**A Three-Helix Minibinder on the His67 Face of an EIIA Component: Single Swaps at the Interface**

His67 is the most distinctive residue of the site studied here, and in this family of sugar-transport proteins a histidine at the active site carries the phosphate. The target is the ascorbate-specific PTS system EIIA component from Chloroflexota. Around His67 its surface is mixed: Leu53, Tyr56, Val57, Ile59 and Leu65 form an apolar patch on one side, Leu116, Met117 and Ala120 continue it along a helix, and Glu109, His112 and Asp114 supply polar and charged groups.

The target sequence, possibly one domain of the protein, was: MMLRDLLTKDTILLNVKARDWENVTDIAGKMLLDTDAIEPHYIEAMKDTIRQLGPYVVIAPGIALLHSRPVNDVKRICMSLVTLDPPIKFGHPNNDPVKIVVALGGVDENSHMDALMEIANILSEEENITKIIAATTVEDIFILFQG

The binder was a minibinder of 76 residues, and its starting sequence, the first template, was: MKATIKKLKKMWERAEKKGTAGPALARIILLDLLIENPEAPKEEVHEYNDRVIEARDAGDQERIKEIMDEFFERYS

Co-folded model of the target and the binder:
Amino acid sequence: MMLRDLLTKDTILLNVKARDWENVTDIAGKMLLDTDAIEPHYIEAMKDTIRQLGPYVVIAPGIALLHSRPVNDVKRICMSLVTLDPPIKFGHPNNDPVKIVVALGGVDENSHMDALMEIANILSEEENITKIIAATTVEDIFILFQG
Amino acid sequence: MKATIKKLKKMWERAEKKGTAGPALARIILLDLLIENPEAPKEEVHEYNDRVIEARDAGDQERIKEIMDEFFERYS
């Protein structure tokens, strides 16, 4: 499954001014909620994960991955992408501040694992990260995932 | 926790076959373990995470594989 199939113009928001990591989580999760992909409780589940794991959600310099266990709160496999300007601190000693936030919702073990693989594939190339940070339009994001 | 490790190991092996098993996937695997298993030893997993970051910064792909092989062996 290509990342393009998970991200749409309705789940990408660029150069967002957020107050803090809780506000970022609300923004990223609200896009999933507005497309009817999740129940409201999933946003709280992602926040609880951040409270429990803190800096470990920041998986690479400037990049946070927000997800929680694939439970009944997710109606279908979904993903949102938020870029932040200014960047936001999530609490990681070396990877803060965060510029890219990916929120992921999975409905079962297989779709969950497939989505994680897709995210890892994109993040395996530093050029992709640079282009995401520099993106000013949704099309800039789509071009990256088309090849 | 053991069931999660088996699934994550399969994920890693699939990525190795495809040539995409790198530091990003390693970090995501370690994060997913903690998410799926809240009682997992966070400090020990954090140490593996730090070692992956160090290997990534050194450009040492063989070291990434060694770290992940050790991780999977320890928690299997």

Helices 1 and 2 of the binder supplied most of the contacts, with helix 3 reaching Tyr56 and Pro61. Every structure and every change in binding described below was computed; none was measured at the bench. Each design was compared with the template, meaning the best design up to that point.

1. The L34S swap, in helix 2 of the binder, was predicted to have no effect on binding, and the template was kept. Leu34 had rested against the target's Leu53, and Ser34 still touched it. The smaller, polar side chain should have offered less apolar surface, but binder Arg27 also gained a hydrogen bond to the backbone of target Tyr56, which may have compensated.

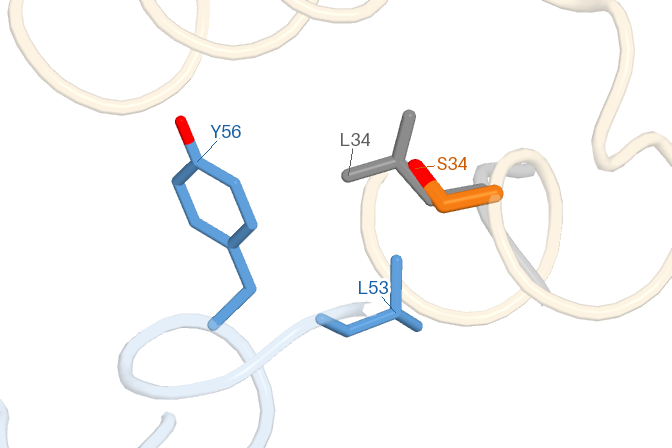
Close-up of L34S beside target residues Leu53 and Tyr56, with the old side chain in gray, the new one in orange and the target's residues in blue. Here and below, any dashes link polar atoms that lie close in one sampled model; the description keeps to bonds found in a majority of the models.

2. Benchmarked against the template, the E36D variant was predicted to rank equally for binding, so the template stood. Glu36, in helix 2, had sat close to the target's Glu109, an unfavorable pairing of like charges. Asp36 made only marginal contact with target Arg69 and Pro70. The shorter acid probably eased the repulsion without putting anything substantial in its place.

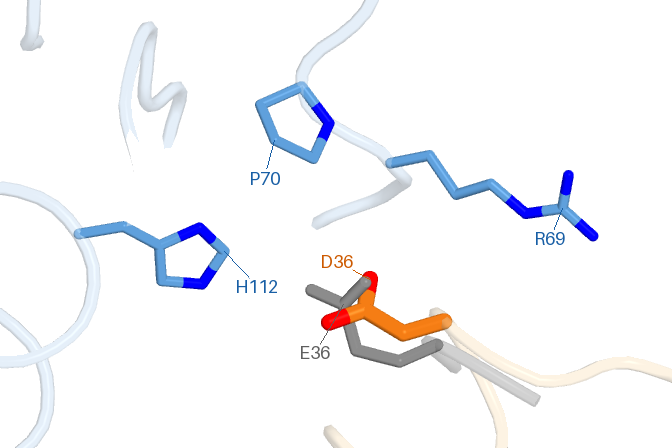
Close-up of E36D, with target residues Arg69, Pro70 and His112.

3. With L31I, this binder was predicted to grip the target about the same, and the template did not change. Leu31, in the middle of helix 2, had lain against target residues Tyr56, Val57, Leu65 and His67. Ile31 kept only Tyr56. The contacts alone do not explain why so marked a reduction carried no predicted cost.

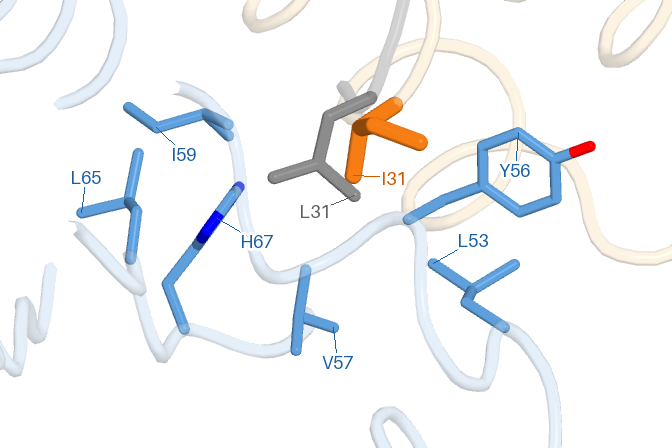
Close-up of L31I, with target residues Leu53, Tyr56, Val57, Ile59, Leu65 and His67.

4. With L31M, at the same position, the binder was predicted to bind the target just as before, and the template was again retained. Met31 touched Leu53, Val57, Ile59 and Leu65 of the target, whereas Leu31 had touched Tyr56, Val57, Leu65 and His67. One set of largely apolar neighbors was exchanged for another, which is consistent with an unchanged result.

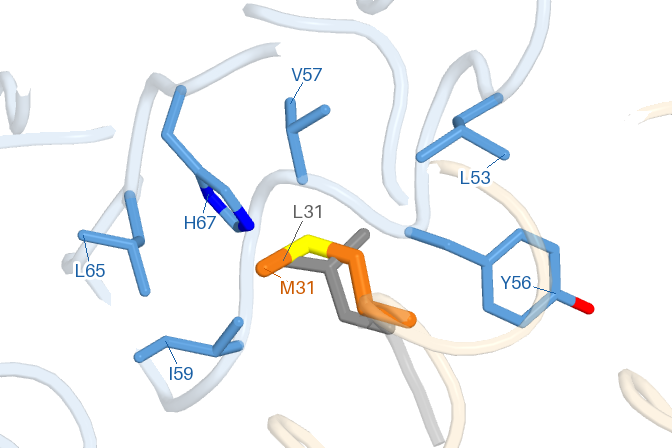
Close-up of L31M, with target residues Leu53, Tyr56, Val57, Ile59, Leu65 and His67.

5. The D32Y design, set against the template, came out as equivalent in predicted binding, and the template was not replaced. Asp32, in helix 2, had hydrogen-bonded to the target's His67 and His112 and touched Leu116. Tyr32 lost both hydrogen bonds but rested on Glu109, His112, Met113 and Leu116, while binder Lys7 lost its packing against Glu109. The broad aromatic surface may have paid for the lost polar contacts.

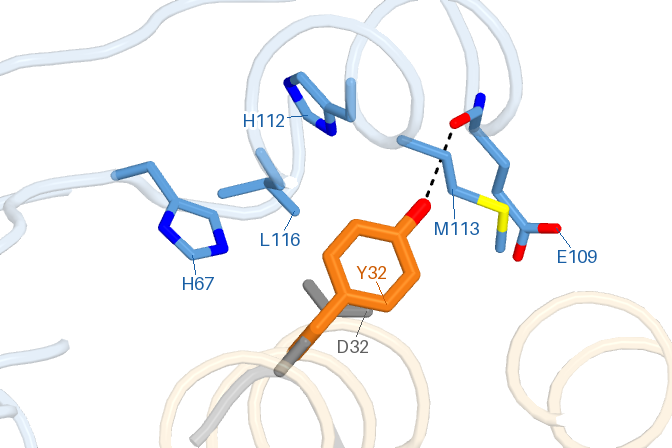
Close-up of D32Y, with target residues His67, Glu109, His112, Met113 and Leu116.

6. One would expect the I35M variant, compared with the template, to bind the target more weakly, and it was set aside. Ile35, in helix 2, sat among target residues Thr49, Leu53, His67 and Ser68, and Met35 touched the same four. The contact list therefore does not account for the loss. A longer, more flexible side chain may simply have fitted this spot less well.

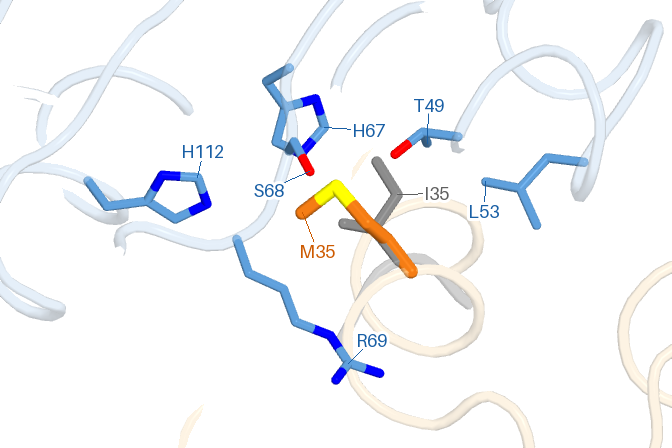
Close-up of I35M, with target residues Thr49, Leu53, His67, Ser68, Arg69 and His112.

7. The H46L swap, in helix 3, was predicted to have no effect on binding, and the template stayed in place. His46 had lain against the target's Tyr56, and so did Leu46. Binder Leu31 also picked up a contact with target Leu53. Tyr56 can accept either an aromatic or an aliphatic neighbor, which probably explains the tie.

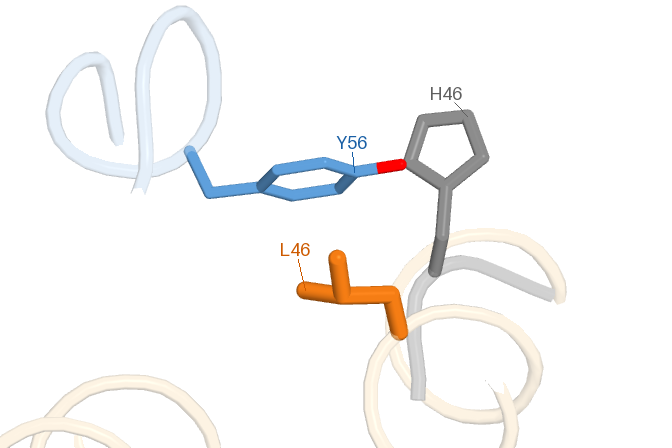
Close-up of H46L, with target residue Tyr56.

8. Benchmarked against the template, the I35G variant was predicted to rank far lower for binding, and it was not carried forward. Ile35 had filled the space between Thr49, Leu53, His67 and Ser68 of the target. With Gly35, the model could not place this part of the interface with confidence, so no new contacts can be described. Removing the whole side chain probably left a gap there, and glycine also tends to loosen a helix.

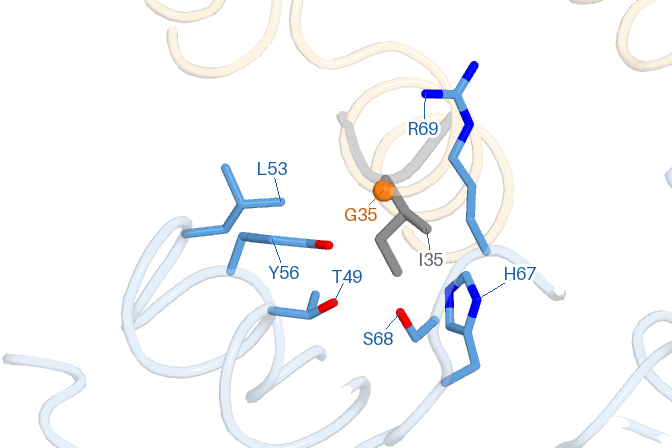
Close-up of I35G, with target residues Thr49, Leu53, Tyr56, His67, Ser68 and Arg69.

9. With E36M, this binder was predicted to grip the target better, and it became the new template. Glu36 had been held near the target's Glu109, like charge facing like. Met36 instead rested on Arg69, Pro70, Glu109 and His112. Binder Lys7 gave up its salt bridge with Glu109 for a hydrogen bond to target Asn110, and binder Thr20 gained one to Asn121. Removing the repulsion while adding apolar contact is the likeliest reason for the gain.

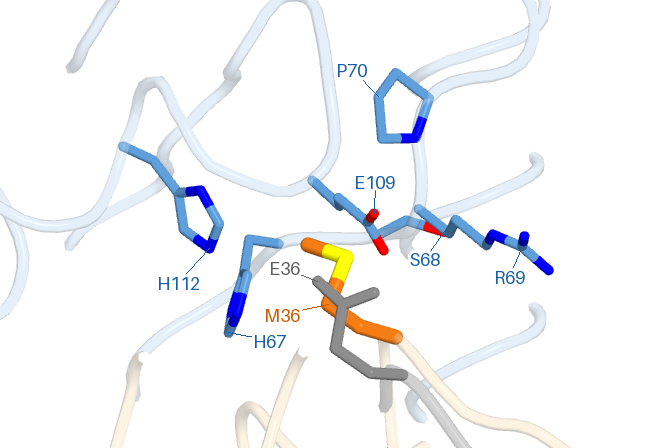
Close-up of E36M, with target residues His67, Ser68, Arg69, Pro70, Glu109 and His112.

10. With A15K, made in the Met36 template, the binder was predicted to bind the target less avidly, and the template was kept. Ala15, in helix 1, had only grazed the target's Met117. Lys15 lay against Met117 and hydrogen-bonded to Asn121. Elsewhere, however, Thr20 lost its bond to Asn121, Met36 lost Glu109, and Lys7 returned to its salt bridge with Glu109. The new contacts probably did not repay this rearrangement.

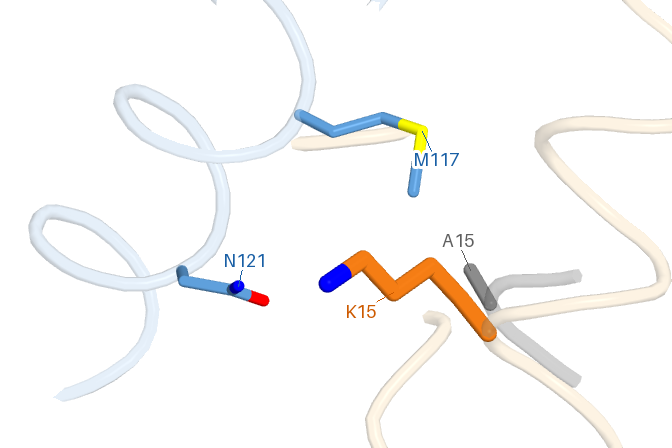
Close-up of A15K, with target residues Met117 and Asn121.

11. The R27T design, set against the template, came out far better in predicted binding, and it became the new template. Arg27, in helix 2, had touched the target's Ile59 and hydrogen-bonded to the backbone of Val58. Thr27 also touched Ile59 and bonded to that residue's backbone. Binder Leu25 regained Met117, Asp50 gained a hydrogen bond to Tyr56, and Ile53 reached Asn94. A compact, uncharged side chain probably suited the apolar surface near Ile59 better than a long cationic one.

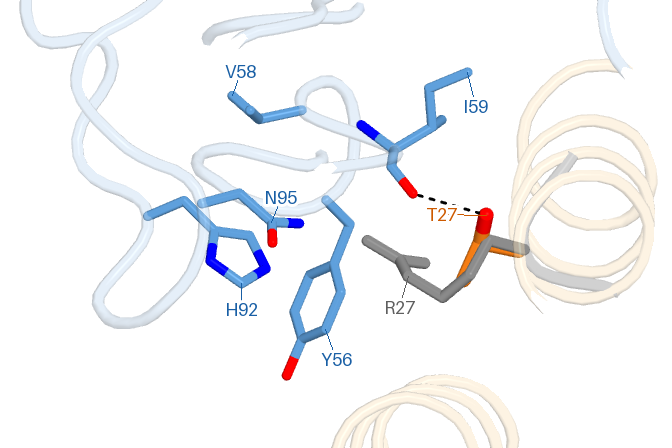
Close-up of R27T, with target residues Tyr56, Val58, Ile59, His92 and Asn95.

12. One would expect the L25N variant, compared with the template that now carried Met36 and Thr27, to bind the target more weakly, and it was dropped. Leu25, in helix 2, had lain against the target's Met117 and Ala120, and Asn25 kept only Ala120. Binder residues Met11, Ala15 and Leu31 each lost a contact as well. A polar amide is a poor match for this apolar stretch of the target helix.

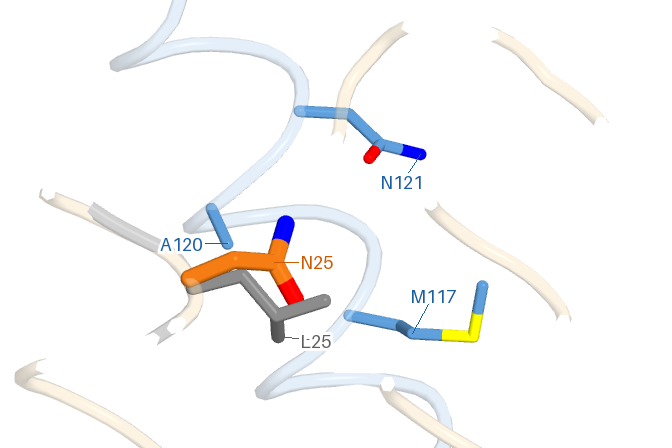
Close-up of L25N, with target residues Met117, Ala120 and Asn121.

13. The I35E swap was predicted to weaken binding severely, and the template was unchanged. Glu35 still touched Thr49, Leu53 and His67 and even gained a hydrogen bond to His67, but it lost Ser68. Binder Asp32 lost its own hydrogen bond to His67, and Leu31 no longer touched that residue. Placing a charge beside Leu53 probably cost more than one new hydrogen bond returned.

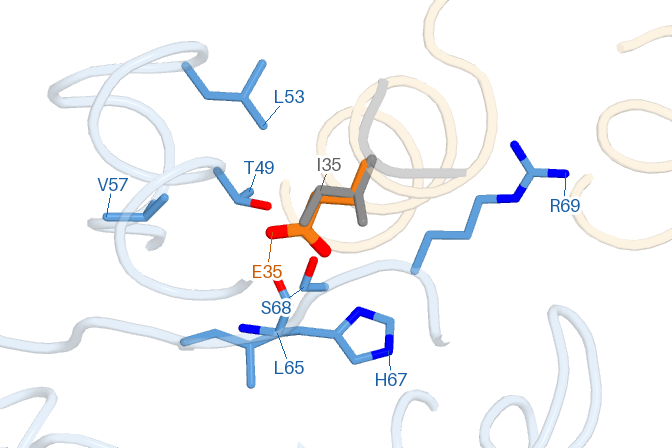
Close-up of I35E, with target residues Thr49, Leu53, Val57, Leu65, His67, Ser68 and Arg69.

14. Benchmarked against the template, the N49F variant was predicted to rank equally for binding, and the template was retained. Asn49, in helix 3, had rested on the target's Tyr56, as Phe49 did in its turn. Binder Leu31 added a contact with Ile59. The larger aromatic ring reached no further target residue itself, which may be why it brought no predicted advantage.

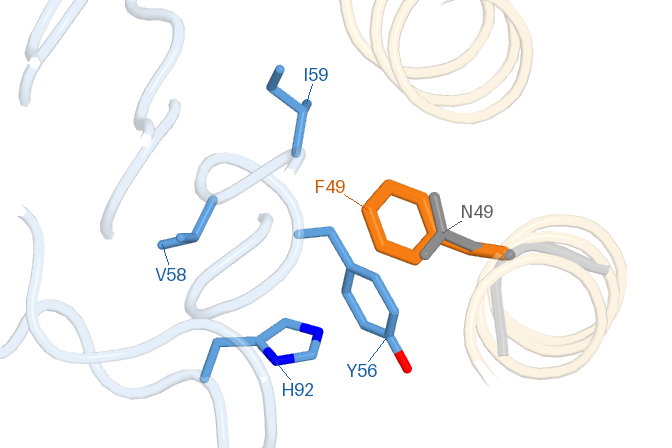
Close-up of N49F, with target residues Tyr56, Val58, Ile59 and His92.

15. With L31E, this binder was predicted to grip the target about the same, and the template stood. Leu31 had touched Val57, Leu65 and His67 of the target, while Glu31 touched only Tyr56. Binder His46 gained Leu53. The contacts do not explain how a charged residue could replace leucine here without a predicted penalty, though the tie agrees with the earlier results for isoleucine and methionine.

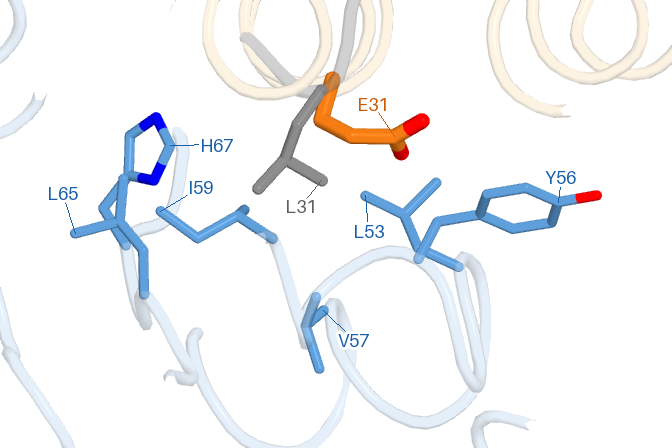
Close-up of L31E, with target residues Leu53, Tyr56, Val57, Ile59, Leu65 and His67.

16. With I35L, the binder was predicted to bind the target far less avidly, and the template was kept. Leu35 still met Thr49, Leu53 and His67 but lost Ser68, and the hydrogen bonds from binder Thr27 to Ile59 and from Asp50 to Tyr56 disappeared. Leucine matches isoleucine in size and polarity, so the difference probably lay in where the side chain branches.

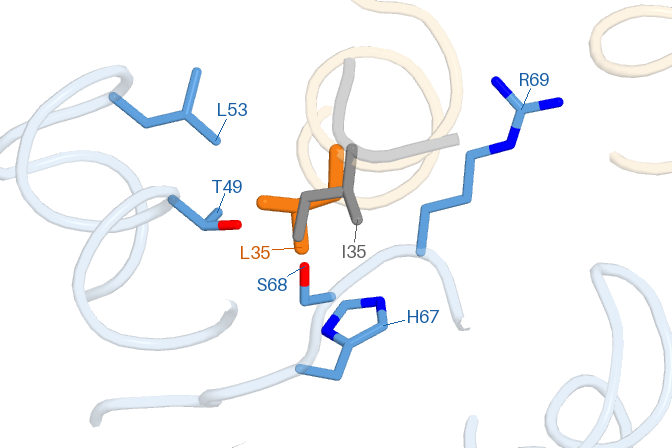
Close-up of I35L, with target residues Thr49, Leu53, His67, Ser68 and Arg69.

17. The R14K design, set against the template, came out as equivalent in predicted binding, and the template was not replaced. Arg14, in helix 1, had made only slight contact with the target's Asp114 and Met117. Lys14 lay against Met117. The positive charge was conserved and little had depended on the original side chain, so a tie is unsurprising.

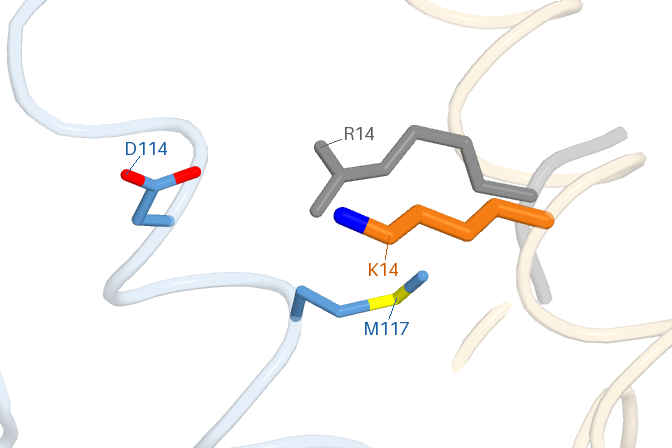
Close-up of R14K, with target residues Asp114 and Met117.

The best design overall was therefore the template carrying E36M/R27T, predicted to bind far better than the starting binder. Its sequence was: MKATIKKLKKMWERAEKKGTAGPALATIILLDLLIMNPEAPKEEVHEYNDRVIEARDAGDQERIKEIMDEFFERYS

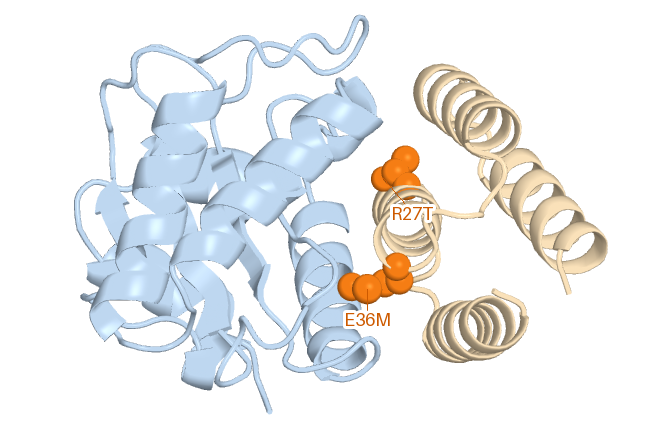
The whole final complex, with the target in pale blue, the binder in pale orange, and the E36M/R27T side chains as orange spheres.

What this target wants from a binder, as far as the predictions go, is a close apolar fit at a few positions of helix 2. Position 35, facing Thr49, Leu53, His67 and Ser68, was the most demanding: the predictions favored isoleucine over methionine, leucine, glycine and glutamate, so even apolar replacements should be avoided there. Position 25, against Met117 and Ala120, favored leucine over asparagine, the only alternative tried.

Near Glu109, the predictions favored an uncharged, flexible side chain at position 36. Methionine helped where aspartate did not, which argues against an acid at that point. Beside Ile59, threonine at position 27 was strongly favored over arginine, although it was tested only with Met36 already present. At position 15, next to Met117, alanine was favored over lysine.

Other positions appeared tolerant. Position 31 accepted leucine, isoleucine, methionine or glutamate, and the single swaps tried at positions 14, 32, 34, 46 and 49 made no predicted difference. The predictions therefore favor protecting Ile35 and Leu25, keeping acids away from Glu109, and using the tolerant positions for other needs. Whether any of these designs binds in reality remains unknown.